Scientist: How does a binder grip a patch of prolines and hydrophobic side chains flanked by an arginine and a glutamate? That is the problem this DUF2249 domain-containing protein from Pseudoxanthomonas poses for an 87-residue minibinder.

The target is: MAHLLDLRHLPPPEPMQRILDALEVLPVRAVLVALTPFRPVPLLPMLEAQGWAWRLRDLPEGGCRIAIWRRPRSRAGSIAAPAAGAATARA

The starting binder is: MSKEEKIKKLKGAIKYPKLSLKVLENALKAKRKELKKLKKKGEELSEEDKEEIEELEERIKEYEEMYEEEKEILKKLKKKLKKVKKQ

Structure prediction before any mutation:
């Protein structure tokens, strides 16, 4: 299940703040996808430290697409795509 | 938009890649130190250590590429600001 935010119209630092706000309420199985005007580089070490995985892709017209999800607990410190979506914690 | 408003927006926009470069520099410094420490184990490297080295090398390469790209972004913004100031 993916949640899309289009933040390309916002000046820094608002895209990062909106992403952080969205992550606070992101369901454990879900993926946040954000479109940002620039690569959200200052966010990346913070995501790593907080146990989030991420993947970036530059957009042909400019800006960036970042997908963010909770790193699977099966390997501490490992960065991997989410496991298949059905295996979530209860509620 | 007035010349003064354009200058203000560009000066604000320039702050972002400057922050990004600082963040990447610090992260790269830390990760390179960690990589060097692991590689010093030599023959005592476990399979987990080898996986960690590969992850670190991949992340370092990714951050290095981002660093160079942020430098170009900053360069372009500074050039644009100089151009606007000359109008």
């Amino acid at each position: 299940m993916a949640h899309l935010l289009d933040l390309r119209h916002l000046p820094p630092p608002e895209p990062m703040q909106r992403i952080l706000d969205a992550l606070e309420v992101l369901p454990v199985r879900a993926v946040l996808v954000a479109l940002t005007p620039f690569r959200p580089v200052p966010l990346l070490p913070m995501l790593e430290a907080q146990g989030w995985a991420w993947r970036l892709r530059d957009l042909p017209e400019g800006g960036c697409r970042i997908a963010i999800w909770r790193r699977p607990r099966s390997r501490a410190g490992s960065i991997a795509a989410p496991a298949a979506g059905a295996a979530t914690a209860r509620a | 938009m007035s010349k003064e408003e354009k200058i203000k927006k560009l000066k604000g926009a320039i702050k972002y890649p400057k922050l990004s470069l600082k963040v990447l520099e610090n992260a790269l410094k830390a990760k390179r130190k960690e990589l060097k420490k692991l590689k010093k184990k030599g023959e005592e490297l476990s399979e987990e250590d080898k996986e960690e080295i590969e992850e670190l090398e991949e992340r370092i390469k990714e951050y290095e590429e981002m660093y160079e790209e942020e430098k170009e972004i900053l360069k372009k913004l500074k050039k644009k600001l100089k151009k606007v100031k000359k109008q």

Colleague: The binder meets it with two helices. All structures and outcomes here are computed, with nothing measured in a laboratory. Each step edits the template, meaning the best binder so far.

Scientist: Tyr63, on binder helix 2, hydrogen-bonds to target Glu48 and rests against target Trp54. How would you characterise Tyr63 to Ala?

Colleague: Predicted binding is impaired, and no reliable pose emerges. Alanine probably cannot reach either partner.

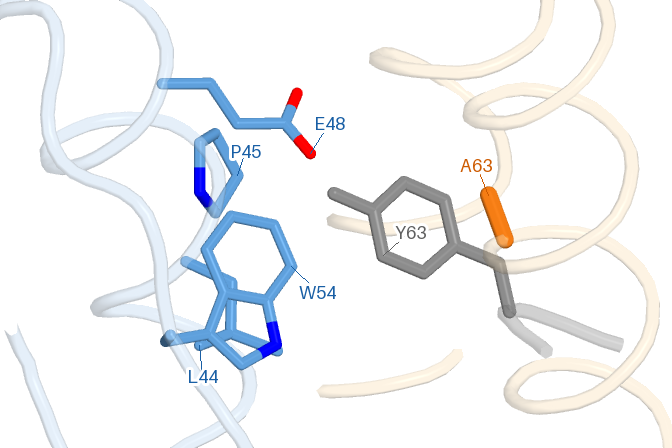
Tyr63 to Ala, with the old side chain gray, the new one orange, and target residues including Glu48 and Trp54 blue. Here and below, any dashes link polar atoms that lie close in one sampled model; the text follows the consensus of the predictions, so the two can differ.

Scientist: Tyr16, on helix 1, touches target Pro12 and Phe38 and hydrogen-bonds to the target's Arg39 backbone. On helix 2, Glu62 grazes target Trp54, and Glu70 grazes target Arg39 and Val41. Would Tyr16 to Phe, Glu62 to His and Glu70 to Gln help?

Colleague: No, predicted engagement seems unaffected. Phe16 meets target Met16 and Pro42, His62 target Trp54, and Gln70 target Val41. New packing may offset the lost hydrogen bond.

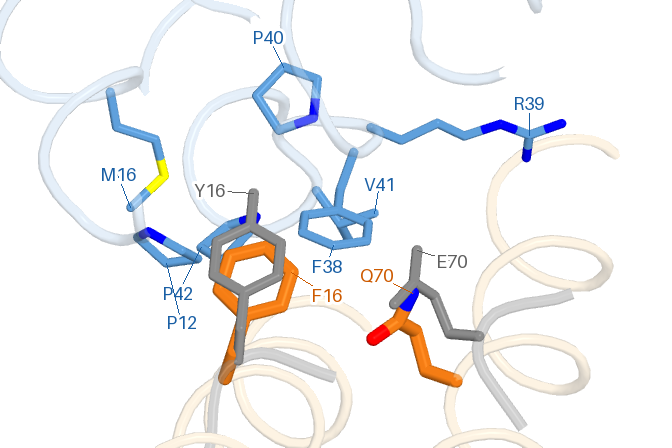
Tyr16 to Phe and Glu70 to Gln, with target Met16, Arg39, Val41 and Pro42.

Scientist: How would you categorise Glu70 to Met alone, replacing that same lightly engaged glutamate?

Colleague: Affinity-neutral, as modelled. Methionine only brushes target Val41, suggesting that the charge contributes little in this template.

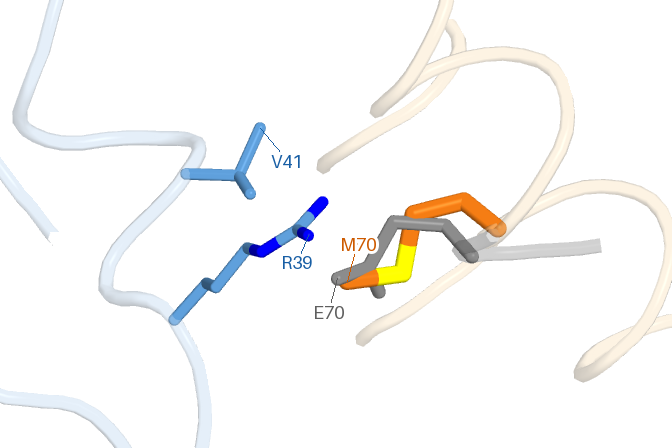
Glu70 to Met, with target Arg39 and Val41.

Scientist: Ser20, on helix 1, sits against target Val41. What comes of Ser20 to Ile?

Colleague: Weaker predicted binding, with no dependable placement. The space may be too tight for a branched side chain.

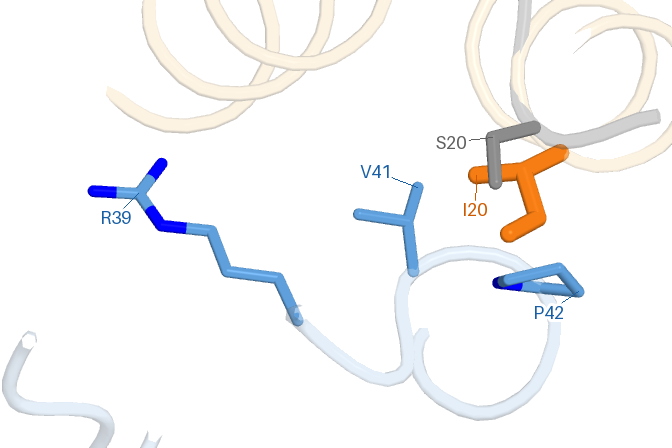
Ser20 to Ile, overlaid on the template's pose, with target Arg39, Val41 and Pro42.

Scientist: Would Tyr16 to Phe, Asn26 to Val and Glu62 to Met help? Tyr16 and Glu62 have their original contacts, while Asn26, on helix 1, has no steady partner.

Colleague: Yes, they should help, and this becomes the template. Phe16 packs against target Met16, Phe38 and Pro42, and Met62 against target Trp54 and Arg90, while Val26 stays unengaged. Methionine may suit the tryptophan ring better than glutamate, but no edit is isolated.

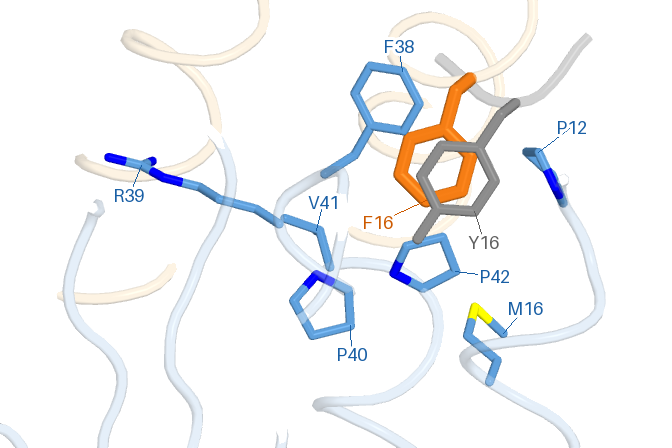
Tyr16 to Phe, with target Met16, Phe38 and Pro42.

Scientist: On helix 1, Ala13 has no lasting contact and Val23 touches target Pro42 and Pro45. On helix 2, Glu69 salt-bridges target Arg39. Where do Ala13 to Asn, Val23 to Thr and Glu69 to Asp fall?

Colleague: They are predicted to enhance affinity, and all carry forward. Asn13 reaches target Phe38, Thr23 keeps both prolines, and Asp69 adds packing to its salt bridge. The added contacts may explain the shared gain.

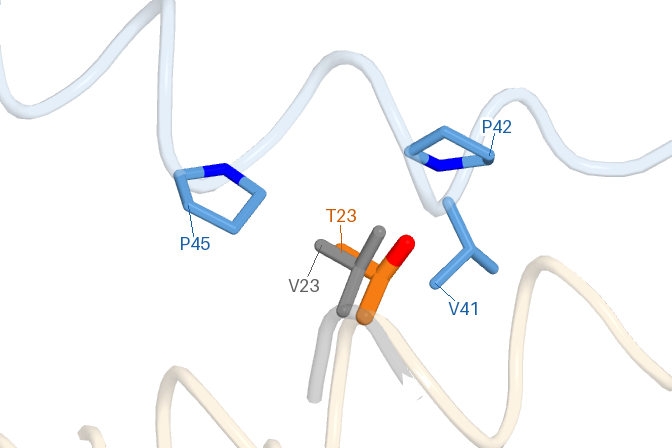
Val23 to Thr, with target Val41, Pro42 and Pro45.

Scientist: Glu70 now leans on target Val41. How does Glu70 to Asp fare?

Colleague: Computed binding is impaired. Asp70 only skims target Arg39 and Val41, and binder Phe16 loses a contact with target Pro12. Since the longer methionine and glutamine are tolerated in earlier steps, reach may matter.

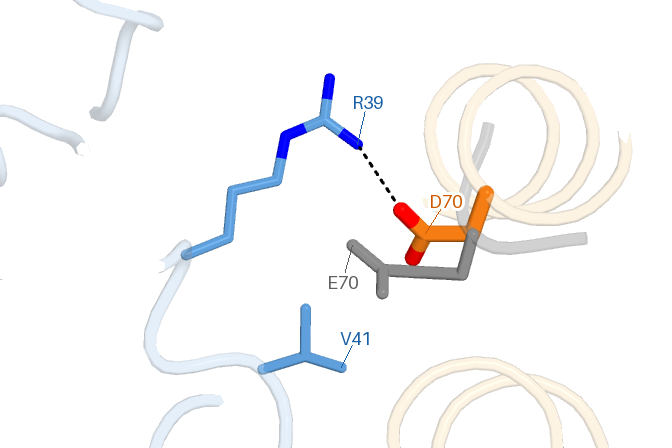
Glu70 to Asp, with target Arg39 and Val41.

Scientist: Along helix 1, Asn13 touches target Phe38, Phe16 touches target Pro12, Phe38 and Pro42, and Leu19 touches target Pro42. Would Asn13 to Tyr, Phe16 to Glu and Leu19 to Arg help?

Colleague: No, they should hinder engagement. Tyr13 and Arg19 keep the same partners, but Glu16 loses target Pro42. Charges probably suit this nonpolar patch poorly.

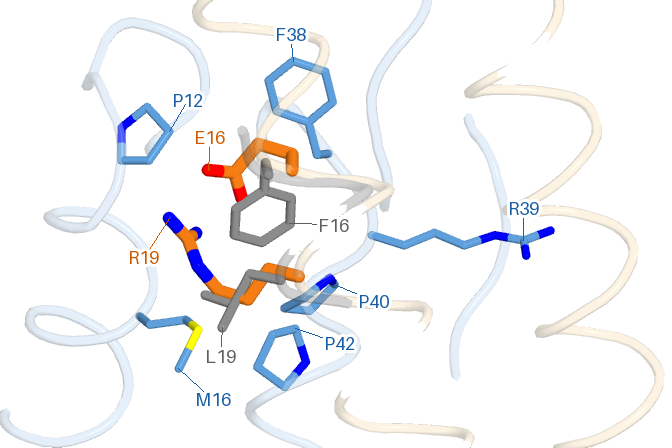
Phe16 to Glu and Leu19 to Arg, with target Pro12, Phe38 and Pro42.

Scientist: Categorise Leu19 to Val, Met66 to Gln on helix 2, and Glu70 to Tyr. The old residues contact target Pro42, Leu44 and Val41, respectively.

Colleague: Strongly affinity-reducing in the prediction, leaving no trustworthy pose. Shortening one hydrophobic side chain and making another polar could weaken packing, though the tyrosine may contribute.

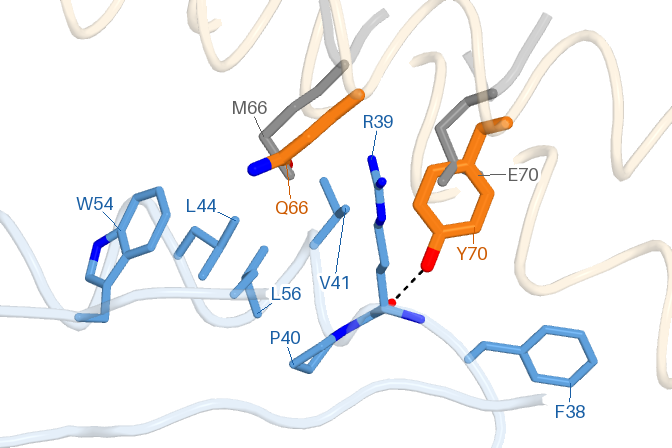
Met66 to Gln and Glu70 to Tyr, with target Val41, Leu44 and Leu56.

Scientist: Tyr63 still hydrogen-bonds to target Glu48. What is the outcome of Tyr63 to Val?

Colleague: Predicted binding is greatly impaired, and the placement is uncertain. Like alanine, valine lacks tyrosine's reach and hydroxyl, which may explain both losses.

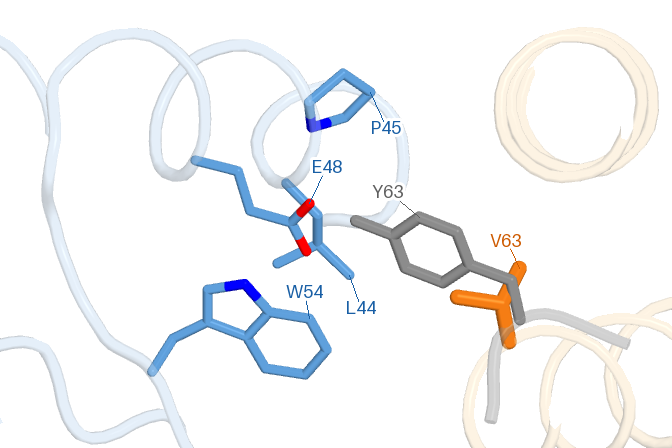
Tyr63 to Val, with target Glu48 and Trp54.

Scientist: Phe16 covers target Pro12, Phe38 and Pro42, Thr23 meets target Pro42 and Pro45, and Arg59, on helix 2, salt-bridges target Glu48. Would Phe16 to Tyr, Thr23 to Ile and Arg59 to Pro help?

Colleague: No, they should hinder engagement severely. No clear pose emerges. Proline cannot make the salt bridge and may distort the helix, but its share of the loss is unknown.

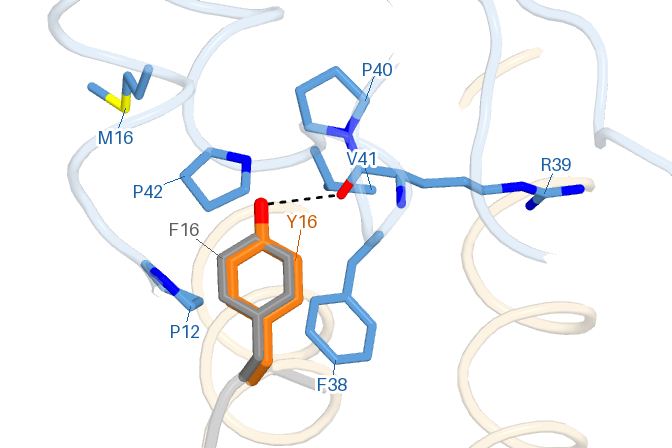
Phe16 to Tyr, with target Pro12, Phe38 and Pro42.

Scientist: How would you class Ser20 to Ile, Thr23 to Leu and Asp69 to Tyr? Ser20 touches target Val41, Thr23 the same two prolines, and Asp69 pairs with target Arg39.

Colleague: Sharply affinity-reducing, as computed, without a credible pose. Crowding along helix 1 may compound the loss of a salt bridge.

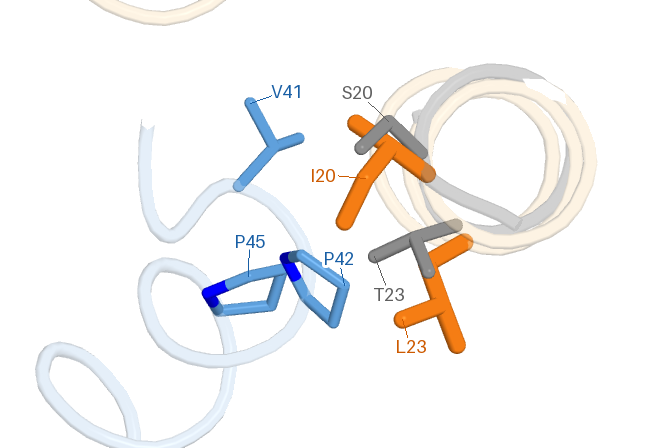
Thr23 to Leu and Ser20 to Ile, overlaid on the template's pose, with target Val41, Pro42 and Pro45.

Scientist: Lys31, on helix 1, and Arg59 both salt-bridge target Glu48, while Glu70 touches target Val41. Characterise Lys31 to Glu, Arg59 to Asp and Glu70 to Gln.

Colleague: Modelled binding is much weaker, and the binder cannot be placed reliably. The two new carboxylates probably repel target Glu48.

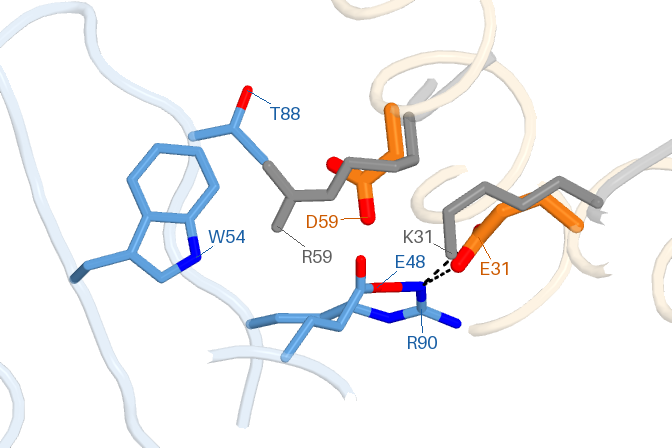
Arg59 to Asp and Lys31 to Glu, with target Glu48 and Trp54.

Scientist: Would Phe16 to Tyr, Tyr63 to Gln and Asp69 to Glu help? Their present target partners include Phe38, Glu48 and Arg39, respectively.

Colleague: No, engagement is expected to suffer greatly, with no settled pose. Two edits restore starting residues, so losing Tyr63 is the likeliest cause, consistent with its single replacements.

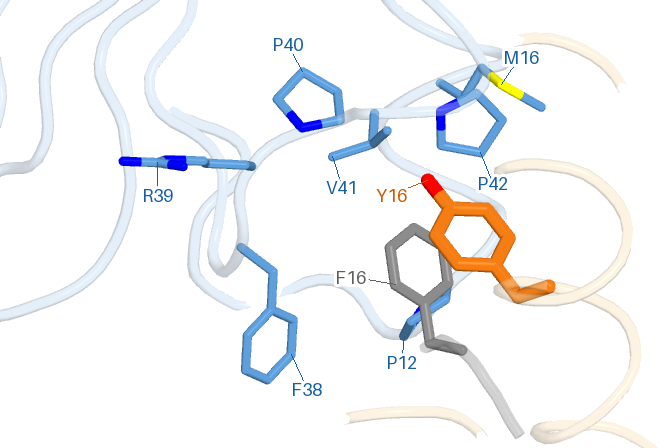
Phe16 to Tyr, with target Pro12, Phe38 and Arg39.

Scientist: Thr23 and its helix neighbour Ala27 both touch target Pro45, and Tyr63 bonds to target Glu48. Categorise Thr23 to Phe, Ala27 to Ile and Tyr63 to Ala.

Colleague: Heavily affinity-reducing by prediction, with the pose unresolved. Tyr63 to Ala is unfavourable alone, and bulk against the target prolines may add to the cost.

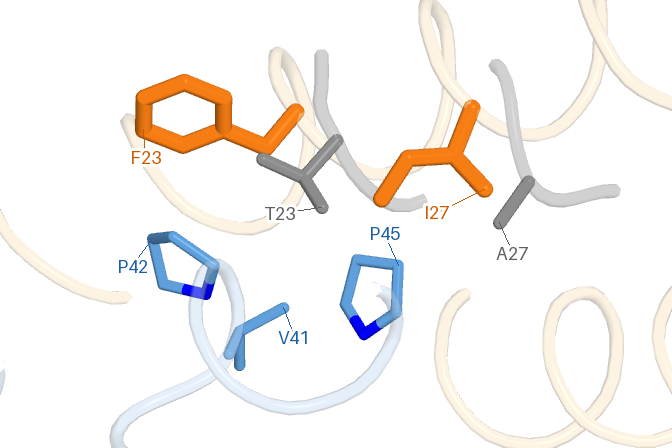
Thr23 to Phe and Ala27 to Ile, with target Val41, Pro42 and Pro45.

Scientist: Pro17, in helix 1, has no steady target contact. How does Pro17 to Phe fare?

Colleague: Predicted binding improves greatly, making this the template. Phe17 packs against target Phe38, the pose shifts, and binder Glu70 gains a salt bridge to target Arg39. Aromatic packing and a more regular helix without proline could both contribute.

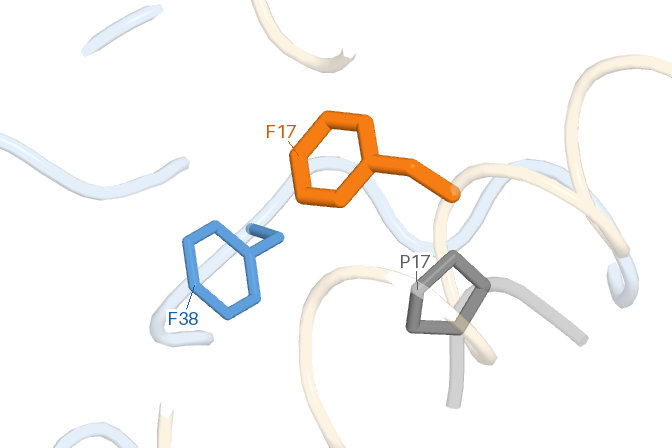
Pro17 to Phe, with target Phe38.

Scientist: Ser20 and Glu70 touch target Val41, Glu70 also pairs with target Arg39, and Glu55, on helix 2, has no steady partner. Would Ser20 to Asp, Glu55 to Tyr and Glu70 to Asp help?

Colleague: No, they should hinder engagement badly, and no convincing pose remains. Burying charge at position 20 and shortening position 70 are both plausible causes.

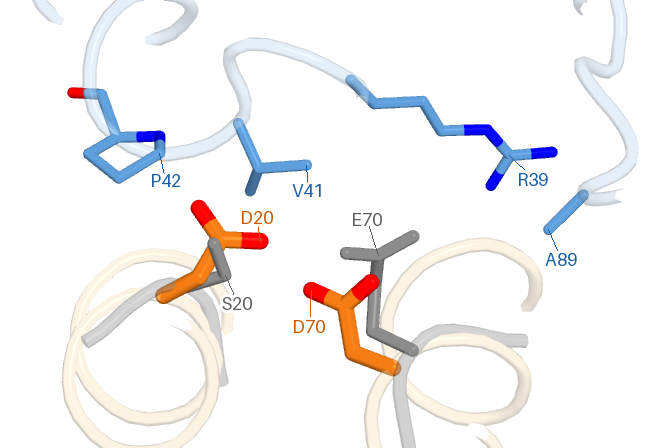
Ser20 to Asp and Glu70 to Asp, overlaid on the template's pose, with target Arg39, Val41 and Pro42.

Scientist: Which design is best overall?

Colleague: The one carrying Ala13 to Asn, Tyr16 to Phe, Pro17 to Phe, Val23 to Thr, Asn26 to Val, Glu62 to Met and Glu69 to Asp. Its predicted binding is far better than the starting binder's, with a confidently modelled interface.

Its sequence is: MSKEEKIKKLKGNIKFFKLSLKTLEVALKAKRKELKKLKKKGEELSEEDKEEIEELEERIKMYEEMYEDEKEILKKLKKKLKKVKKQ

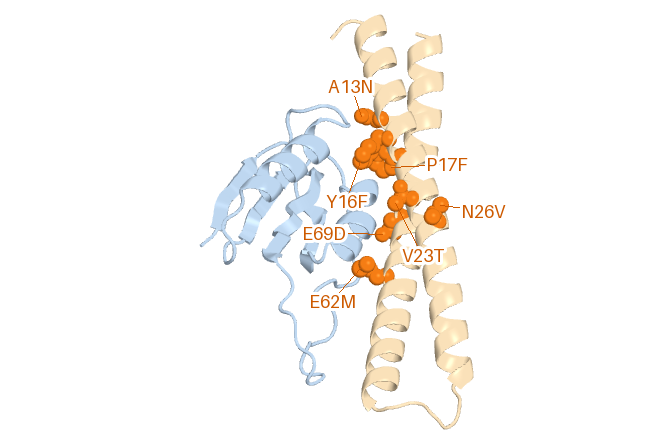
The final complex, with the target pale blue, the binder pale orange, and side chains that differ from the start as orange spheres.

Scientist: So what does this target want from a binder?

Colleague: On helix 1, the predictions favor phenylalanines at 16 and 17 around target Phe38, with the clearest evidence for 17, and Asn13 alongside. Leu19 and Leu24 cover target Pro42 and Val41, while compact Ser20 and Thr23 fit close against that stretch.

On helix 2, they favor flexible hydrophobic Met62 and Met66 against target Trp54, Leu44 and Leu56. Target Glu48 takes a hydrogen bond from binder Tyr63 and salt bridges from binder Lys31 and Arg59, while target Arg39 pairs with binder Asp69 and Glu70.

Single edits argue against shrinking Tyr63, putting isoleucine at 20 or shortening Glu70. Combined edits suggest, less firmly, avoiding charge at 16 and 19, bulk at 23 and 27, and acids facing target Glu48.